Mutating a nanobody against a UrcA family protein from Parvibaculum

The surface this nanobody covers on the Parvibaculum UrcA family protein is largely helical, with two phenylalanines set among charged and polar side chains. Every structure and binding outcome here is a computer prediction, and none has been measured.

Target sequence: MRKTMNILAASAFAAGTALSALPAAAAPTPASELSTGDAEELCSRLDEQFQFTMKFKADLPYADKARALHQSGVEKCEGGNPAEGVSDLRQSLKTMYVEPSTL

Starting nanobody: QVQLVESGGGLVQAGGSLRLSCAASGYTDSIDAFGWFRQAPGKEREGVAAMSAGGLYILYADSVKGRFTISRDKGKNTVYLQMDSLKPEDTATYYCAAVELISLGSLKWHWGQGTQVTVSS

Folding the sequences together gives this model.
């Protein structure tokens, strides 16, 4: 079986560099850990991203599923459940192969 | 009022690269998004890449992800499409587009005249 592993990781062979390694980029905050204010801001941001995306991806096979998730997310955001809304909005964008925006 | 001029098209071998440029002029402060579209003979025009005016949101057609990159030089009002690993199926007329927000959420689309990209096998 042919080895396809990149040897580029060997460029980190400087032993002292491991002690000064930069922190990895932070993962998005899980919806359940968002403050109410951050969840409300993300509700607005992710809706904005969805509207932008639909200008260009409305005709794709996954668009109907994405619309349903988006509608559910907006209803939750507007209905006082912003964290649950953010979860649905993120899933809507991921259904379209779009990385959800962060704060 | 907004005018778009594409450049950088041409003939290239499969596996090659091209960089398209789109110079925007006129009143550009109301532009909501920029995009690249393409149309091959006998086919419908399709979206290739798009970018929100602030650069926060970017998307690509599934067929070009990982090969094409949209970018913008805001200081020069120029939008770029870097096209790498080109395939014969990328052969098309490429159009720059801008979406203008004109009032209360109403949108107006502006189009360039197009630049030809031909990828030979």

Numbering runs sequentially along each chain, with no antibody scheme applied. In the starting model, the binder's CDR2 lies across target Glu48, Gln49, Phe52 and Thr53, while CDR1, CDR3 and the framework meet target Lys55, Phe56 and Lys57. Each step mutates the binder and is compared with the baseline, meaning the best design so far.

Step 1. Ser52→Ile changes a small CDR2 residue that rests against target Phe52. The calculation disfavors it, and the starting design remains the baseline. The variant has no reliable docked arrangement, so its contacts can't be read. A hydrophobic side chain beside a phenyl ring sounds attractive, but branched isoleucine may need more room than serine leaves.

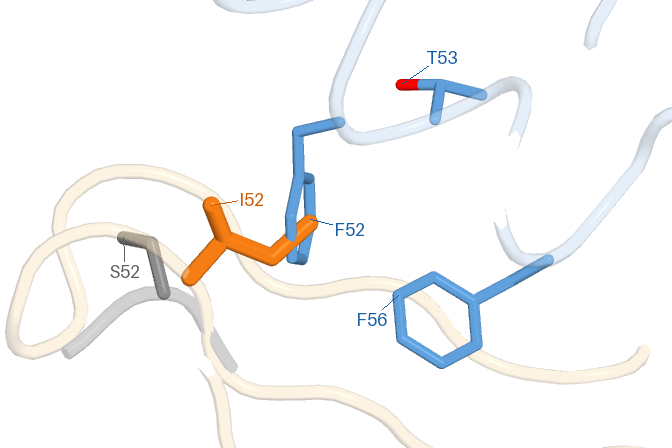
Ser52→Ile overlaid on the earlier pose near target Phe52, Thr53 and Phe56, with the old side chain gray, the new one orange and target residues blue. The close-ups each come from a single predicted structure, whose polar contacts are dashed; a bond that most other predictions lack is treated as absent in the text.

Step 2. Tyr57→Ser/Leu59→Ser alters two CDR2 residues. Tyr57 hydrogen bonds to target Glu48 and the backbone of target Arg45, and lies against Glu48, Gln49, Phe52 and Ser101. Leu59 touches target Phe52, Thr53 and Phe56. The pair is predicted to weaken binding, and the model cannot place the binder with confidence. Two serines probably leave much of the aromatic patch uncovered, though the loss can't be divided between them.

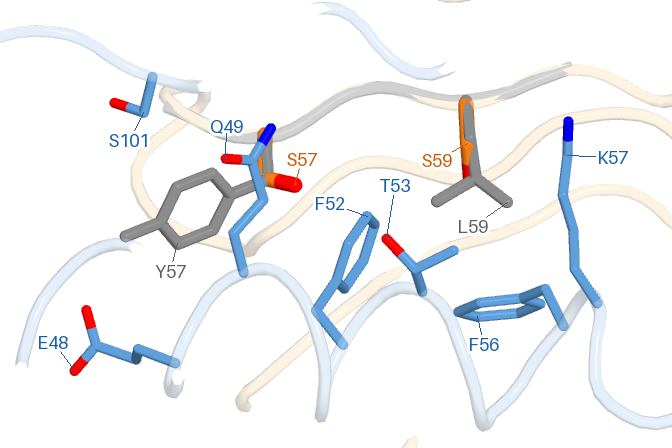
Tyr57→Ser/Leu59→Ser on the earlier pose, with target Glu48, Gln49, Phe52 and Phe56.

Step 3. Tyr57→Gln/Leu59→Lys puts longer polar side chains at the same two positions, which both contact target Phe52. This is predicted to be harmful, and no dependable pose emerges. Length alone apparently doesn't replace a ring and a branched hydrocarbon. The lysine would also bring a positive charge to a nonpolar patch near target Lys57.

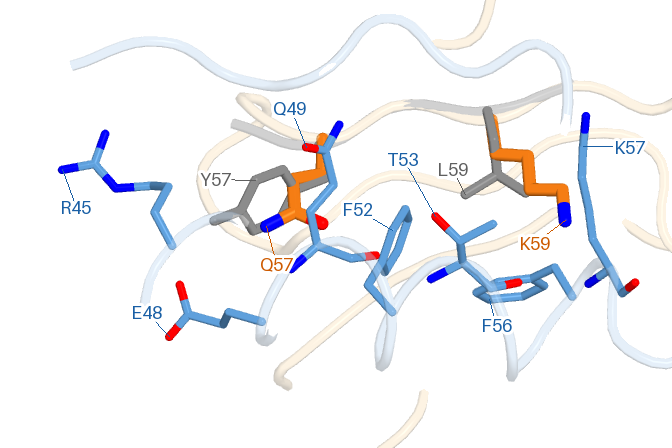
Tyr57→Gln/Leu59→Lys on the earlier pose, with target Glu48, Phe52, Phe56 and Lys57.

Step 4. Tyr57→Arg/Ile58→Thr/Leu59→Ile changes those two contact residues along with Ile58, which only grazes target Phe52. The calculation disfavors the combination and leaves its placement uncertain. Arginine could in principle pair with target Glu48, and isoleucine stays hydrophobic, but the three mutations together may fit the helix less well. None can be singled out.

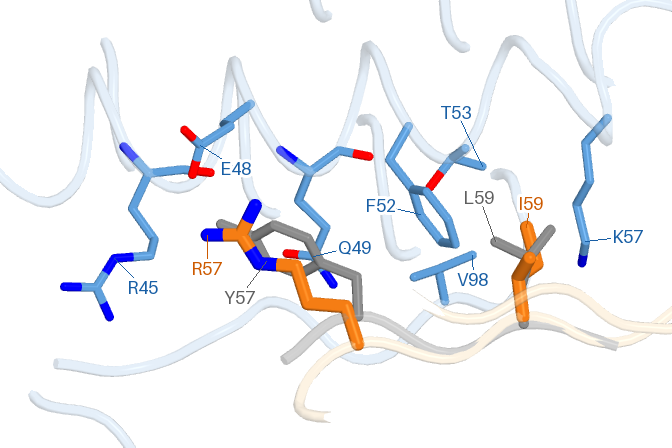
Tyr57→Arg and Leu59→Ile on the earlier pose, with target Arg45, Glu48, Phe52 and Thr53.

Step 5. Trp109→Asp replaces the CDR3 ring that sits against target Phe56. Binding is predicted to weaken, and the complex is too uncertain to give new contacts. The likely cost is twofold: aromatic packing is lost, and a carboxylate that prefers water ends up beside a nonpolar ring.

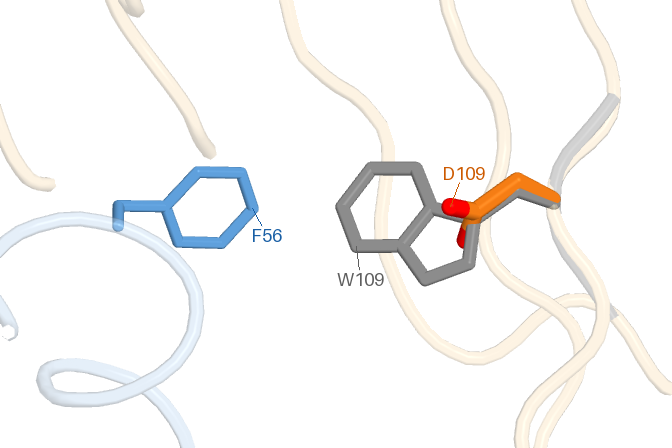
Trp109→Asp on the earlier pose, next to target Phe56.

Step 6. Leu59→Gly removes the side chain that spans target Phe52, Thr53 and Phe56. It is disfavored by the calculation, with no convincing docked structure. Here position 59 is changed alone, so the result suggests that the leucine matters in its own right. Glycine would leave a gap over both phenylalanines and could also loosen the strand.

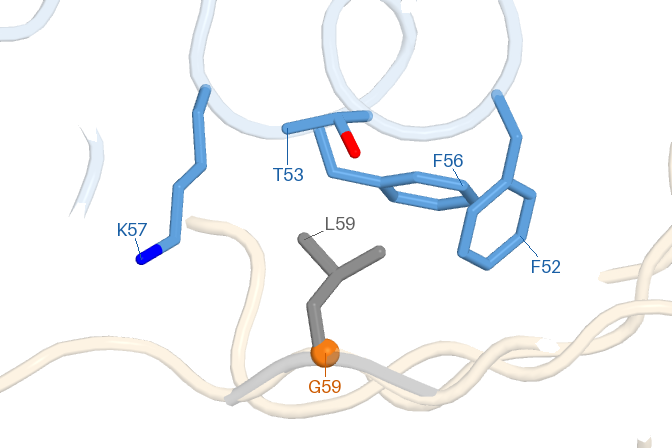
Leu59→Gly on the earlier pose, with target Phe52, Thr53, Phe56 and Lys57.

Step 7. Leu56→Lys/Trp109→Val combines a CDR2 position that just brushes target Arg45 and Ser101 with the tryptophan on target Phe56. The pair is predicted to be harmful, and the binding mode is unresolved. Valine is nonpolar but may be too short to stand in for an indole, while lysine could be repelled by target Arg45. Either or both could be responsible.

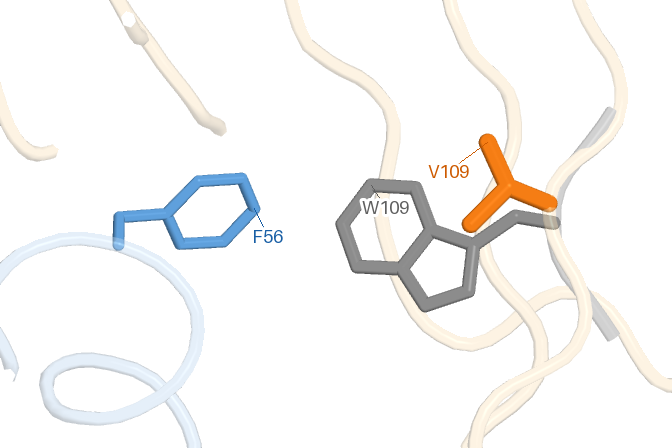
Trp109→Val on the earlier pose, next to target Phe56.

Step 8. Ser52→Arg/Tyr57→Leu changes two neighbors of target Phe52, including the tyrosine that hydrogen bonds to target Arg45 and Glu48. The calculation disfavors it and finds no trustworthy pose, so the baseline is still the starting design. Arginine may crowd position 52, as isoleucine may have done, and leucine lacks the flat face that tyrosine lays on the helix.

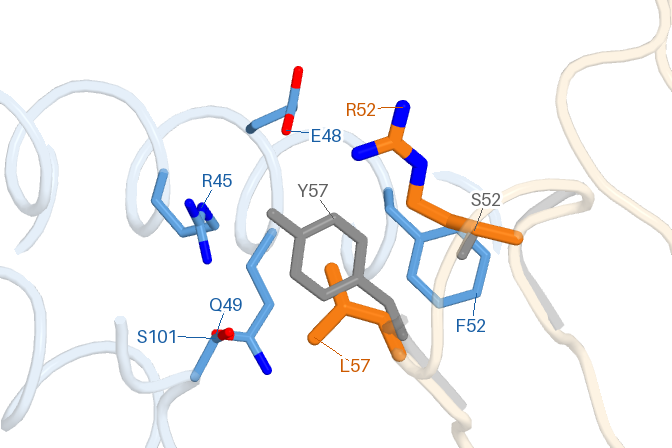
Ser52→Arg/Tyr57→Leu on the earlier pose, with target Arg45, Glu48, Gln49 and Phe52.

Step 9. Leu104→Arg changes a CDR3 residue with no persistent target contact. It is predicted to strengthen binding greatly and becomes the baseline. The arginine makes no persistent contact in this model either. The binder shifts, and its Lys65 loses a hydrogen bond to the backbone of target Tyr97. These contacts don't explain the gain, although an exposed loop position may simply suit a charged residue better than a greasy one.

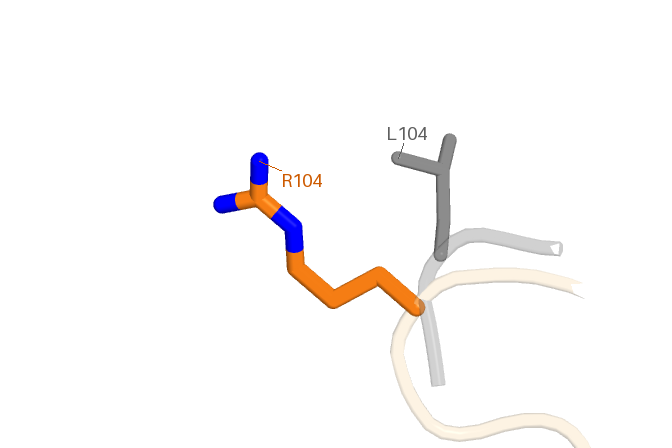
Leu104→Arg with the old binder laid onto the new pose, and no target residue near enough to draw.

Step 10. Tyr57→Trp/Ser106→Gly/Leu107→Gly enlarges the CDR2 ring and removes two CDR3 side chains. Tyr57 still has both hydrogen bonds and covers target Glu48, Gln49 and Phe52. Ser106 has no regular partner, and Leu107 leans on target Lys55. The set is strongly disfavored by the calculation, with no secure placement. Adjacent glycines may make CDR3 too floppy just as a larger ring has to be accommodated.

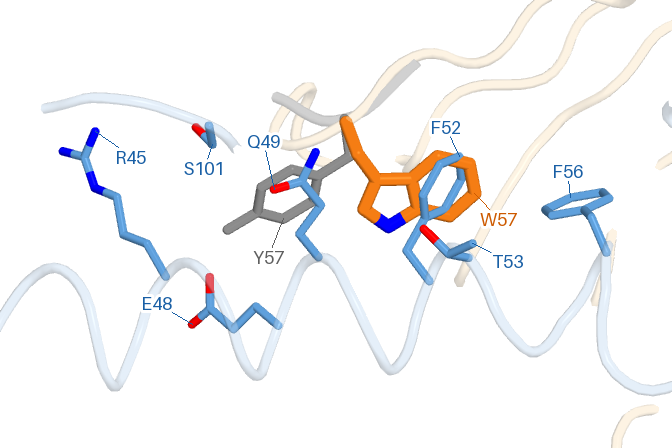
Tyr57→Trp on the earlier pose, with target Arg45, Glu48, Gln49 and Phe52.

Step 11. Ala50→Leu/Val99→Leu/Trp109→Arg alters three residues around target Phe56. Ala50 in CDR2 touches both target phenylalanines, Val99 in CDR3 skims target Lys55 and Phe56, and Trp109 lies against Phe56. Predicted binding is much weaker, and the docking is unreliable. Extra bulk at position 50 could push the binder off the rings, and this is another variant that gives up the tryptophan. The three effects can't be separated.

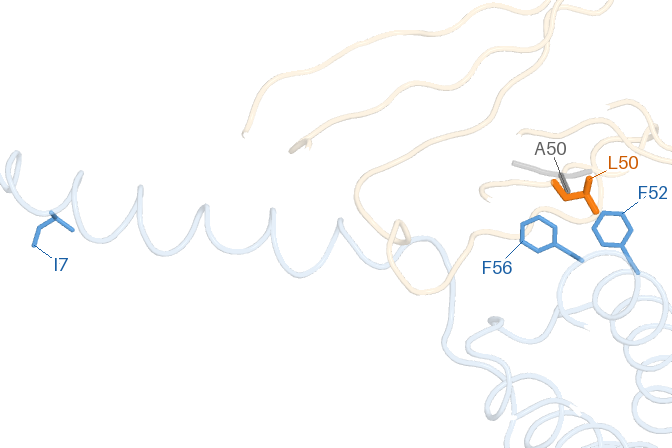
Ala50→Leu with target Ile7, Phe52 and Phe56.

Step 12. Asp32→Phe/Ile58→Thr replaces the CDR1 aspartate, which lies against target Lys55 and forms a salt bridge with it, and the isoleucine at the edge of target Phe52. This is predicted to be very harmful, and the model settles on no clear pose. Phenylalanine cannot keep the salt bridge, which is a plausible cause. However, Ile58→Thr was also in the disfavored step 4 and may contribute.

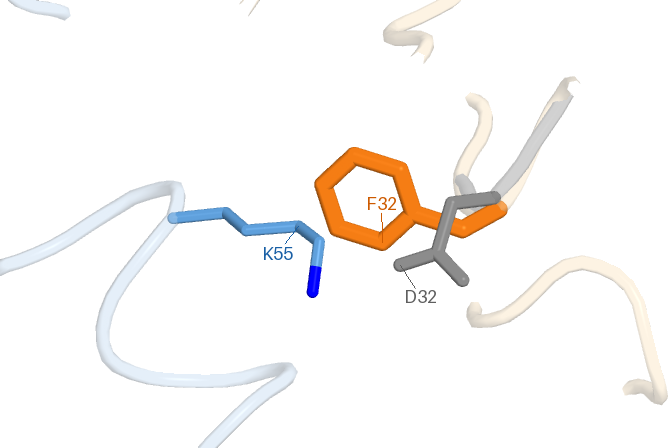
Asp32→Phe on the earlier pose, next to target Lys55.

Step 13. Tyr57→Trp, on its own, swaps the ring that hydrogen bonds to target Arg45 and Glu48. It is predicted to weaken binding, so it is not kept. The tryptophan does dock, touching target Arg45, Glu48, Gln49, Phe52 and Ser101, but makes neither hydrogen bond. The binder shifts, with its Asp62 reaching target Gly16 and its Leu59 leaving target Val98. The larger ring may fit only by displacing the rest of the interface.

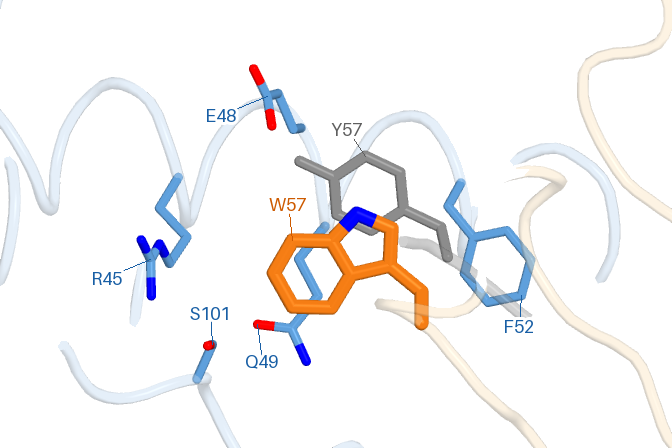
Tyr57→Trp with target Arg45, Glu48, Gln49, Phe52 and Ser101.

Step 14. Tyr57→Trp/Leu107→Gly makes the same ring swap and also removes the leucine resting on target Lys55. The calculation strongly disfavors it and gives no credible pose. The predicted drop is larger than with tryptophan alone, so Leu107→Gly appears costly in this setting. Perhaps a binder already displaced by Trp57 depends more on that CDR3 contact.

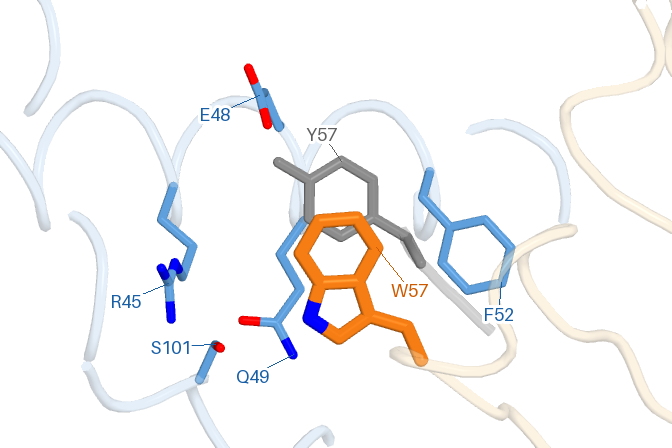
Tyr57→Trp with the surrounding target residues Arg45, Glu48, Gln49, Phe52 and Ser101.

Step 15. Asp32→Glu/Ala50→His/Tyr57→Arg changes the salt bridge partner of target Lys55, the alanine against both target phenylalanines, and the tyrosine over target Glu48 and Gln49. It is predicted to weaken binding sharply, and the binder's position is left in doubt. Glutamate keeps the charge but changes the reach, histidine may crowd the rings, and arginine removes the aromatic side chain. Any of these could account for the result.

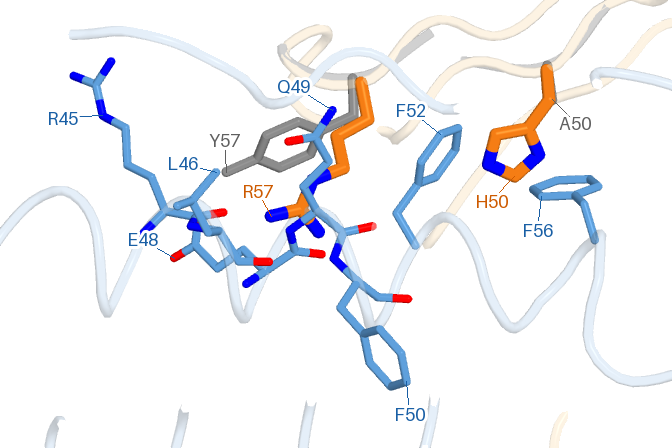
Ala50→His and Tyr57→Arg on the earlier pose, with target Arg45, Glu48, Phe52 and Phe56.

Step 16. Tyr57→Phe/Lys108→Tyr removes the hydroxyl from the hydrogen-bonding CDR2 tyrosine and replaces a CDR3 lysine that has no lasting target contact. The pair is favored by the calculation and becomes the baseline, retaining Arg104. In a shifted pose, Phe57 lies against target Arg45, Glu48, Gln49 and Phe52, and Tyr108 reaches target Thr4. The tyrosine's hydrogen bonds are thus dispensable here, which suggests that tryptophan's problem was more its size or shape. Which mutation supplies the gain is unknown.

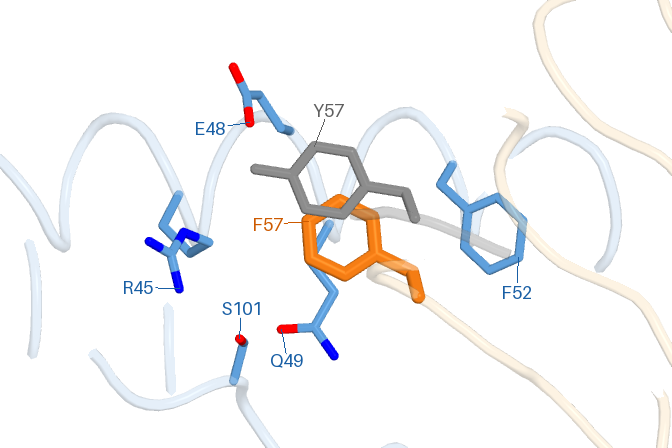
Tyr57→Phe with target Arg45, Glu48, Gln49, Phe52 and Ser101.

Step 17. Ile58→Phe/Leu107→Gly/Tyr108→Met changes the residue grazing target Phe52, the leucine on target Lys55 and the tyrosine on target Thr4. The set is predicted to be helpful and is carried forward. Phe58 still only grazes Phe52, and neither Gly107 nor Met108 holds a contact. Elsewhere, binder Ala33 gains target Lys55, framework Arg45 gains target Met5, and Leu59 gains target Leu19. Binder Asp32 loses its packing against Lys55 but keeps the salt bridge. The benefit may come from this resettling, with no single mutation identifiable as the cause. Compared with step 14, it shows that Gly107 can be accommodated in different company.

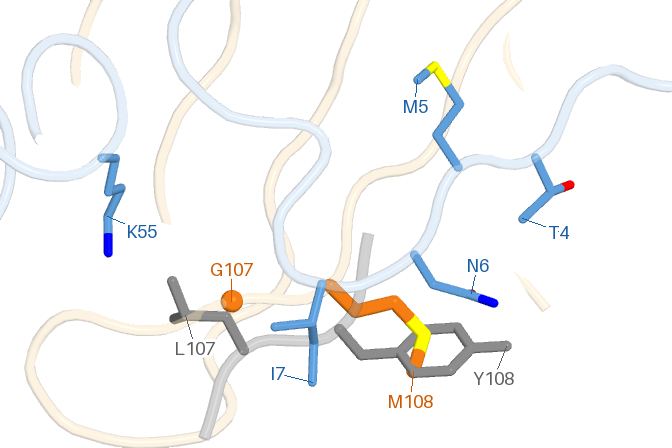
Leu107→Gly and Tyr108→Met with target Thr4, Met5, Asn6, Ile7 and Lys55.

The step 17 design is the best overall. It differs from the start by Tyr57→Phe/Ile58→Phe/Leu104→Arg/Leu107→Gly/Lys108→Met, and it is predicted to bind far more strongly, with a confidently modelled interface.

Final nanobody: QVQLVESGGGLVQAGGSLRLSCAASGYTDSIDAFGWFRQAPGKEREGVAAMSAGGLFFLYADSVKGRFTISRDKGKNTVYLQMDSLKPEDTATYYCAAVELISRGSGMWHWGQGTQVTVSS

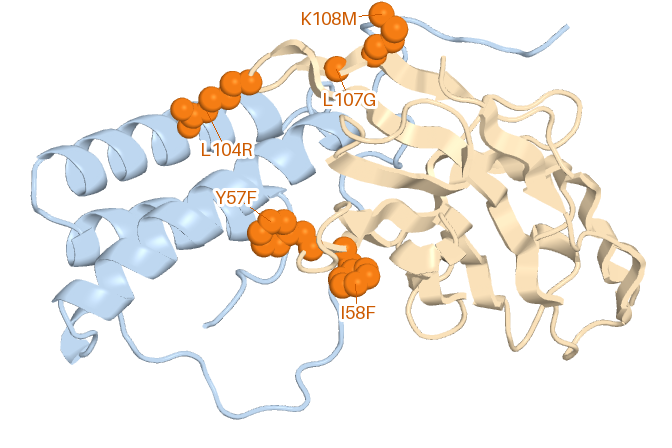
The whole final complex, with the target pale blue, the binder pale orange and the side chains that differ from the start as orange spheres.

What the predictions favor against this target is close, mostly nonpolar cover for its Phe52 and Phe56. On the binder, that means small residues at 50 and 52, leucine at 59 spanning both rings, and tryptophan at 109 against Phe56, supported by Ala33 and framework Phe37. Position 57 does best with a six-membered aromatic ring along target Arg45, Glu48, Gln49 and Phe52, and the hydroxyl is optional.

Around that core, the favored design has complementary charges. Binder Asp32 pairs with target Lys55. In the final model, binder Arg104 forms a salt bridge with target Asp47 and touches Gln51, although those contacts were not established when the arginine first appeared. The framework also meets the target's N-terminal stretch, including Met5, Ala9 and Phe13, but those binder positions were never varied.

The calculations argue against shrinking Leu59, replacing Trp109, adding bulk at 50 or 52, and putting tryptophan or a nonaromatic residue at 57. The evidence is most direct for Ser52→Ile, Tyr57→Trp, Leu59→Gly and Trp109→Asp, each tried alone, while the rest comes from combinations. Positions 58, 107 and 108 look more adaptable, but what they tolerate appears to depend on the accompanying mutations.